# Side-chain edits in a minibinder against a Microbacterium transferase

The binder covered a surface of a Microbacterium transferase that ran from an exposed strand edge near the N-terminus, across neighbouring tyrosine and tryptophan side chains, to a histidine-bearing loop. The target sequence may represent a single domain of the enzyme.

Target: MGKNYIDIENDQGETLRYRKHANGRGLIAHGAKVHASALVEAGAYVEPGVRVAEGAFIGKGVWIESGVIIGPGARIAPHAHVGPDAVIGGNAKIGIRCEIGAGAKVAPGSILPDDESVAAGKTLITDRRGLRHIA

Starting binder, 88 residues: MNKKNYEELIEFLKKRDPKLAEKIERIWKKSDYDMPPSALVTLERGGKERNFALSPLKLAYGKKDLKYFMKIFKREKKRGAKFSVEEL

Predicted complex (target, then binder):
């Protein structure tokens, strides 16, 4: 069958429709808004209500839950998880296998090293020297 | 020892559908479980398809997906469902 989408059942018994993004072939849920210039690699999932701005990079196997906002030029390395309603500021760099909790905020330009996390509801700010500040 | 959720799923499947378990392990093993792709499991019964995306990393974030899939698998296997898998 020549469908341009795939329906995937989630743990709520809900079937969500995904389309492959032209730039990178990652899965974009119906109801997400992803700029055409953003690279979303194969194996990534962008759930409903997500917005991904121009020039962003979403690495392979990344899971971006509903309502997340990804700022321009932000880079999310492979297999990171971004919880619901989190905000990733422009040009932020999220490392491999990072976990961004629900509602967490990563300030523009901030760097989160591989395998690190930002707790739900918390804000990460990295100054120009790379020092972390979580509030 | 703490067992990762994806290992629990594989052991569950080995007992019930060893060929499916082997295929899923092969997909996940491509990166030696470091950055594995998702396995897309398709359940087919009566001409209807249901798709589930299984990733060791996504499973690590919680047992909800694991418990849901295992419940559906047991129920639908008894009803004669056929399962196939491909790399997502």
């Amino acid at each position: 069958m020549g469908k341009n989408y795939i329906d995937i059942e989630n743990d709520q018994g809900e079937t969500l429709r995904y389309r492959k993004h032209a730039n990178g072939r990652g899965l974009i849920a119906h109801g997400a808004k992803v700029h055409a210039s953003a690279l979303v690699e194969a194996g990534a999932y962008v759930e409903p209500g997500v917005r991904v701005a121009e020039g962003a990079f979403i690495g392979k196997g990344v899971w971006i839950e509903s309502g997340v906002i990804i700022g321009p030029g932000a880079r999310i390395a492979p297999h990171a998880h971004v919880g619901p309603d989190a905000v990733i500021g422009g040009n932020a760099k999220i490392g491999i296998r990072c976990e961004i909790g629900a509602g967490a905020k990563v300030a523009p330009g901030s760097i989160l090293p591989d395998d690190e996390s930002v707790a739900a509801g918390k804000t990460l700010i990295t100054d120009r020297r790379g020092l972390r500040h979580i509030a | 020892m703490n067992k990762k959720n994806y290992e629990e799923l594989i052991e569950f499947l080995k007992k019930r559908d060893p060929k499916l378990a082997e295929k899923i392990e092969r997909i996940w093993k491509k990166s030696d479980y470091d950055m594995p792709p998702s396995a897309l499991v398709t359940l087919e019964r009566g001409g209807k398809e249901r798709n589930f995306a299984l990733s060791p990393l996504k499973l690590a974030y919680g047992k909800k997906d694991l418990k849901y899939f295992m419940k559906i698998f047991k129920r639908e296997k008894k009803r004669g469902a056929k399962f196939s898998v491909e790399e997502l």

All structures and outcomes here were computed by a model, and none was tested experimentally. Each mutant was built on, and compared with, the best design so far, called the incumbent. Edited residues always belong to the binder.

## D34→A, K58→R and L88→M

Loop residue D34 had no stable contact, K58 in the third helix lay against target W63, and the terminal L88 rested on target L27 and Y45. The predicted effect was negative, and the starting design was retained. A34 grazed target H79, R58 added a salt bridge to target E47, and M88 kept the leucine's partners. These contacts did not explain the decline.

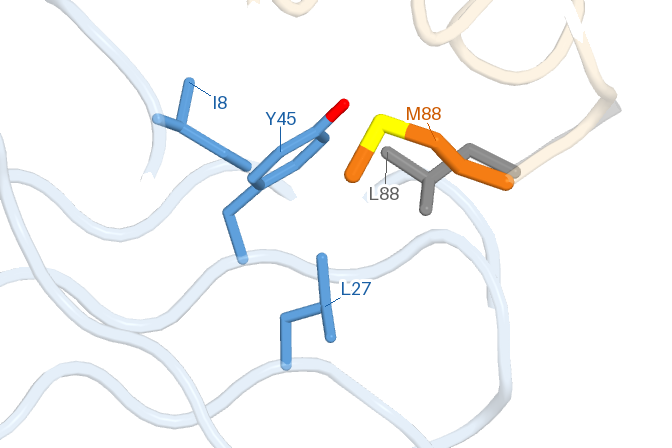
L88→M beside target I8, L27 and Y45, with the old side chain gray, the new one orange and target residues blue. Each close-up shows one of several predicted models, with close polar atoms joined by dashes; only those that persist from model to model count as bonds in the text.

## I24→V, A53→I and R75→K

A53, in the second strand, sat against target I8 and Y45; helical I24 and R75 had no lasting target contact. Together the edits had a positive predicted effect, and this mutant became the incumbent. I53 kept both partners, plausibly filling the hydrophobic space between them better, although its contribution was not isolated. The hydrogen bond to target Y45 passed from binder S38 to S55, and binder D32 gained a backbone hydrogen bond with target H79.

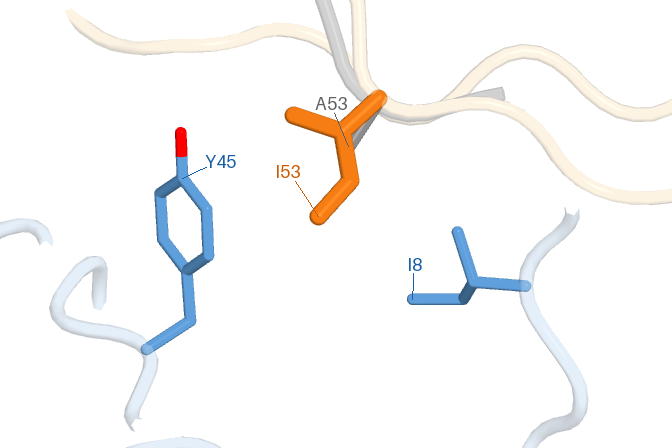
A53→I with target I8 and Y45.

## M35→E and N51→R

Loop residue M35 lay on target H79 and R97. N51, in the second strand, touched target I6 and I8, hydrogen-bonded to the D7 backbone and paired main chain to main chain with E9. The predicted effect proved negative. Both replacements kept those contacts, but binder L40 lost target I6. Placing charges against partly nonpolar surfaces may have been costly.

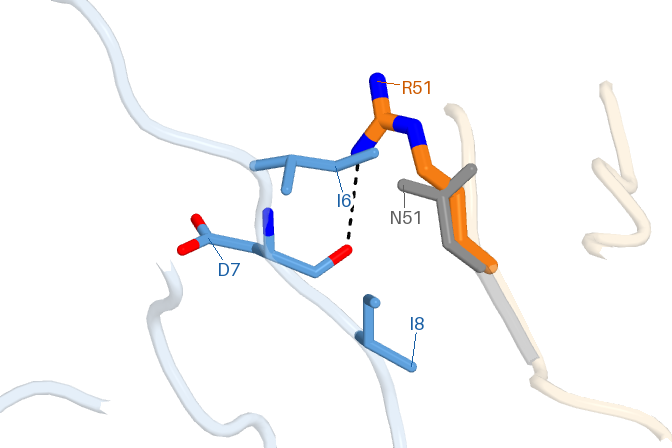
N51→R with target I6, D7 and I8.

## S38→P and Y61→K

Loop residue S38 only brushed target Y45, whereas Y61 in the third helix contacted target W63, H81 and E99, hydrogen-bonding to the last two. The predicted effect was positive, and both edits were carried forward. P38 settled against target G43, Y45 and G61, while K61 retained only W63. The proline's added packing and rigidity may have outweighed the lost aromatic contacts, or lysine may have suited the nearby acidic residues.

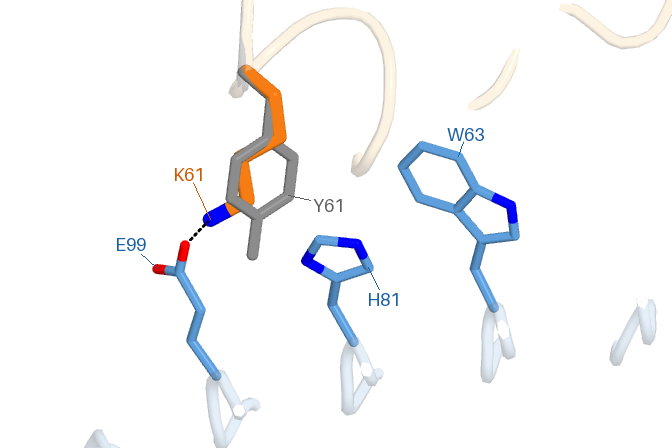
Y61→K with target W63, H81 and E99.

## P36→A and A39→L

P36, in a loop, grazed target H79, and A39 in the first strand had no steady partner on the target. This pair gave a positive predicted effect and joined the incumbent. Neither position gained a contact, but binder M35 acquired a backbone hydrogen bond with target H79 and reached I96, while binder D32 and Y33 lost interactions. The benefit may have come indirectly, from a resettled loop.

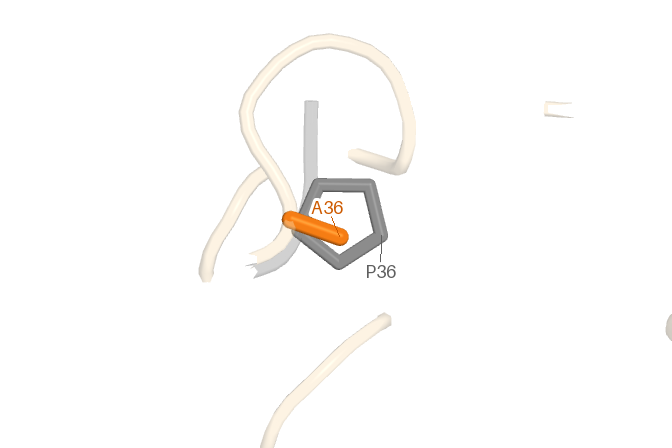
P36→A, with no target residue near enough to be drawn.

## A36→V and K64→V

A36 lightly touched target H79, as K64 in the fourth helix did target D11. The predicted effect was strongly negative. V36 remained peripheral and V64 left the interface. Binder P38 lost target G43, and binder K61 exchanged target W63 and a salt bridge with E65 for one with E99. Branched valines may have distorted the loop or helix.

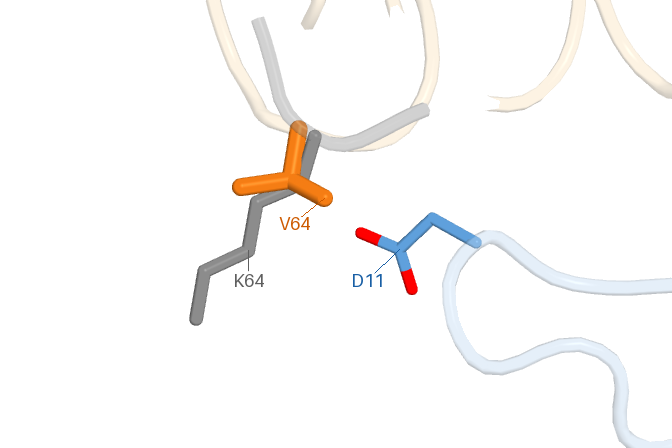
K64→V near target D11.

## R50→F and K58→F

R50, in the second strand, formed a salt bridge with target E9, and K58 leaned on target W63. For this mutant the predicted effect was negative. F58 still met W63, but F50 found no stable partner, and binder Y68 lost packing against target E9 and G13. Removing a positive charge beside the acidic strand was a plausible cause.

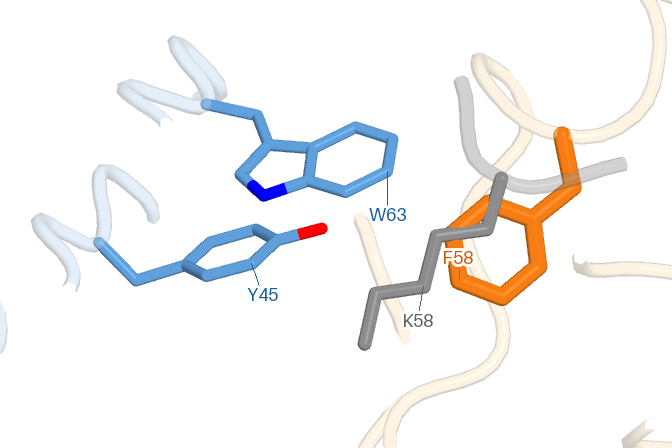
K58→F with target Y45 and W63.

## L40→M, K61→E and Y68→A

L40 in the first strand covered target I6 and I8, and K61 engaged target W63 and E65. Y68 in the fourth helix hydrogen-bonded to target E9 and lay across E9, N10, D11 and G13. A negative predicted effect followed. M40 preserved its contacts, but E61 had none that lasted, and A68 merely skimmed D11. Both charge repulsion from target E65 and loss of the ring probably contributed.

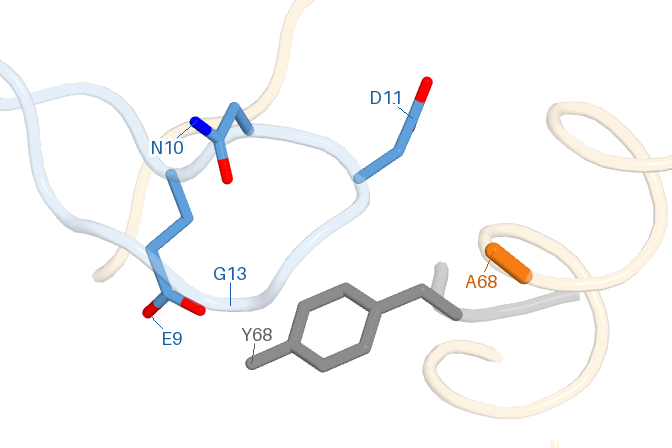
Y68→A with target E9, N10, D11 and G13.

## D34→Q and D65→K

D34 now grazed target R97, while binder D65 in the fourth helix pressed against the like-charged target D11. The predicted effect was neutral, so the incumbent stood. Q34 stayed marginal and K65 scarcely reached D11, which instead formed a salt bridge with binder K58. Any relief of repulsion may have been offset by losses elsewhere, including binder K61's bridge to target E65.

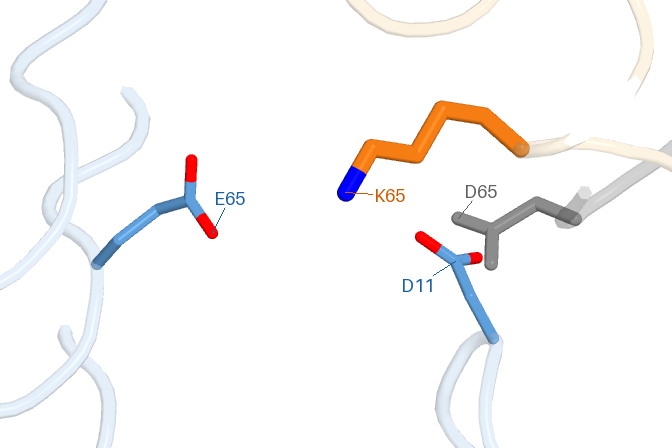
D65→K with target D11 and E65.

## N51→Y and F52→S

N51 held the target strand from I6 to E9, and its neighbour F52 lay over target E9. The edits were negative in predicted effect. Y51 preserved the main-chain pairing but lacked the hydrogen bond to target D7, and S52 made only glancing contact with target I8 and E9. Binder Y68 also lost its hydrogen bond to E9, suggesting a looser hold on the strand.

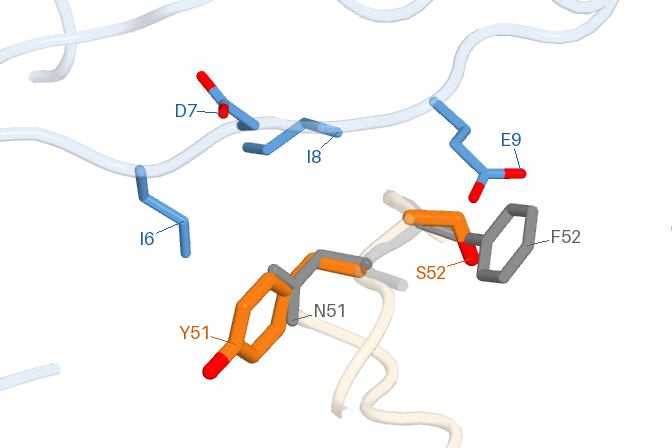
N51→Y and F52→S with target I6, D7, I8 and E9.

## I53→S, K58→F and D65→R

I53 spanned target I8 and Y45, K58 touched target W63, and D65 adjoined target D11. The combined predicted effect was negative. S53 hydrogen-bonded to Y45 but gave up I8, F58 reached both Y45 and W63, and R65 touched D11 without a salt bridge. The extra aromatic contact may not have repaid the lost hydrophobic packing at position 53.

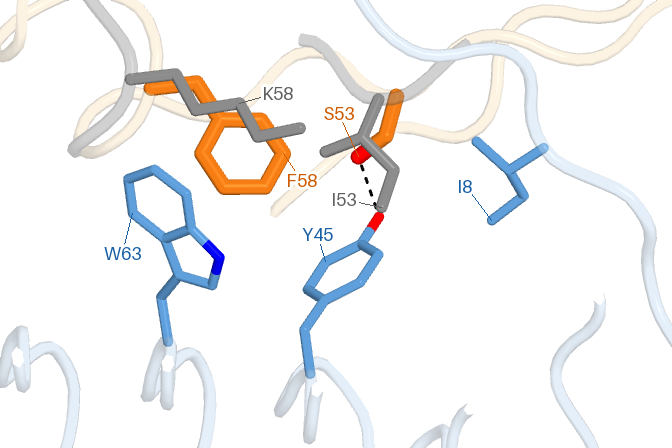
I53→S and K58→F with target I8, Y45 and W63.

## I53→F and L57→H

I53 sat between target I8 and Y45, and L57 in the third helix rested on target W63 and H81. Here the predicted effect was negative. Yet F53 extended to target Y18 and L27, and H57 added hydrogen bonds to the backbone of target H79 and A80. The contacts offered no explanation, though crowding or burial of a polar ring was possible.

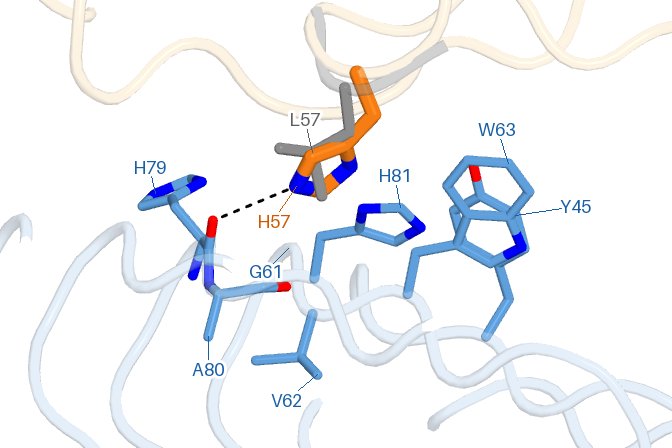
L57→H with target residues including W63, H79, A80 and H81.

## P38→N and S55→N

P38 lay against target G43, Y45 and G61, and loop residue S55 hydrogen-bonded to target Y45. The predicted effect was essentially nil, and neither edit was kept. N38 bonded to the G43 backbone and still touched Y45; N55 kept the hydrogen bond and added packing on Y45 and target W63. These gains perhaps balanced the loss of binder L40's contact with target I8 and binder K61's with W63.

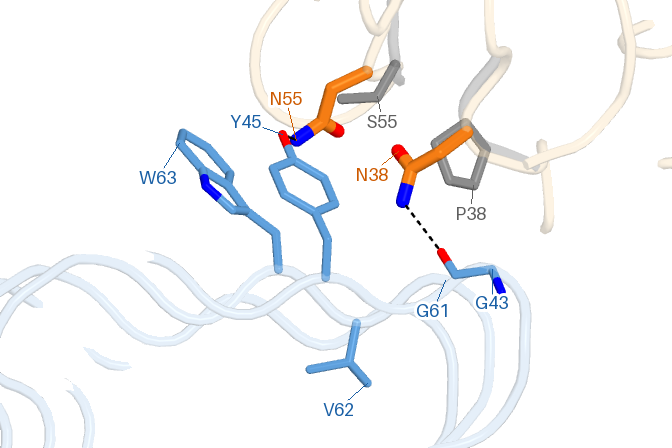
P38→N and S55→N with target residues including G43, Y45 and W63.

## N51→D and L88→A

N51 hydrogen-bonded to the backbone of target D7, and L88 covered target L27 and Y45. The pair produced a large negative predicted effect. D51 kept the main-chain pairing but lost the D7 bond, consistent with a side chain unable to donate a hydrogen bond and charged like the target strand. A88 only brushed target G43, and binder I53 lost Y45, so two parts of the interface appeared to suffer together.

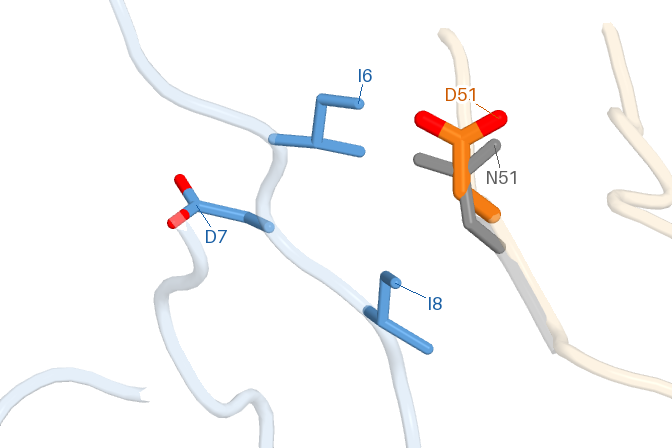
N51→D with target I6, D7 and I8.

## I53→E, L57→I and L88→M

I53 contacted target I8 and Y45, L57 target W63 and H81, and L88 target L27 and Y45. The predicted effect came out negative. I57 kept its partners and M88 added I8, whereas E53 hydrogen-bonded to Y45 and lost I8. As with serine, a polar group seemed a poor match for this hydrophobic site.

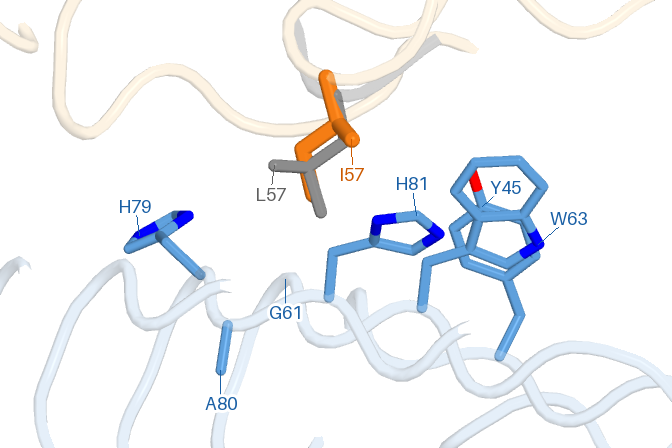
L57→I with target residues including W63, H79 and H81.

## M35→P and Y68→R

M35 touched target H79 and I96 and made a backbone hydrogen bond with H79, while Y68 covered the target turn from E9 to G13. Changing both had a negative predicted effect. P35, which has no amide hydrogen, lost that bond and traded I96 for target R97. R68 gained a salt bridge with E9 and a hydrogen bond to the N10 backbone, but covered less of the turn, which may have mattered more.

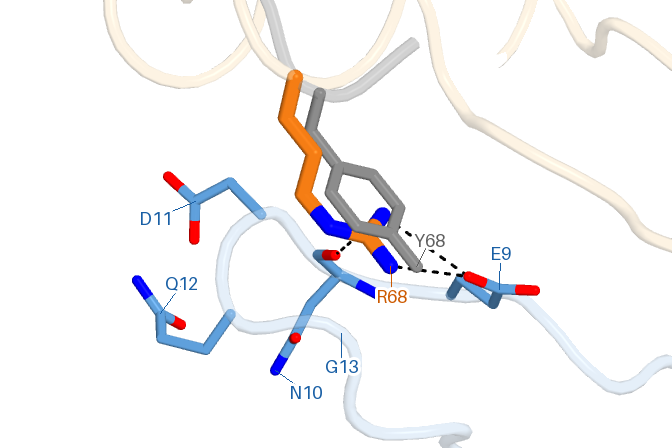
Y68→R with target E9, N10, D11, Q12 and G13.

## Final design

The best design carried I24→V, P36→A, S38→P, A39→L, A53→I, Y61→K and R75→K. It was predicted to be far better than the start, with a confidently modelled interface.

Final binder: MNKKNYEELIEFLKKRDPKLAEKVERIWKKSDYDMAPPLLVTLERGGKERNFILSPLKLAKGKKDLKYFMKIFKKEKKRGAKFSVEEL

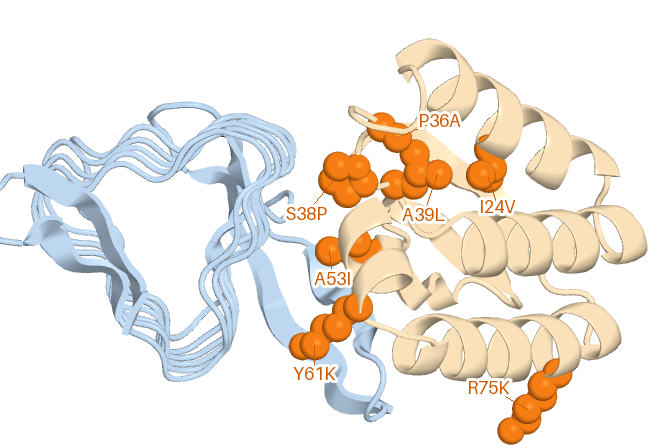
The final complex, with the target pale blue, the binder pale orange and side chains differing from the start as orange spheres.

## What the predictions favored

Because edits came in groups, preferences at single positions remained inferences. Along the target's I6–E9 strand, the predictions favored main-chain pairing through binder N51, with a neutral amide side chain able to bond to D7. Around it they favored a positive R50 for target E9 and aromatic F52 and Y68 over E9 and the following turn.

The target patch of I6, I8, L27 and Y45 was best served by aliphatic binder residues L40, I53 and L88, with a compact residue such as proline at 38 and a hydrogen-bonding partner for Y45 at 55. Target W63 and H81 suited binder L57, flanked by K58 and K61, the latter pairing with target E65. Binder M35, followed by a small A36, held target H79 and I96.

The predictions disfavored mutants with polar or aromatic residues at binder position 53, acids at 51 or 61, alanine at 68 or 88, or paired valines at 36 and 64. Extra contacts and the removal of a like-charge pair did not by themselves ensure a better predicted design.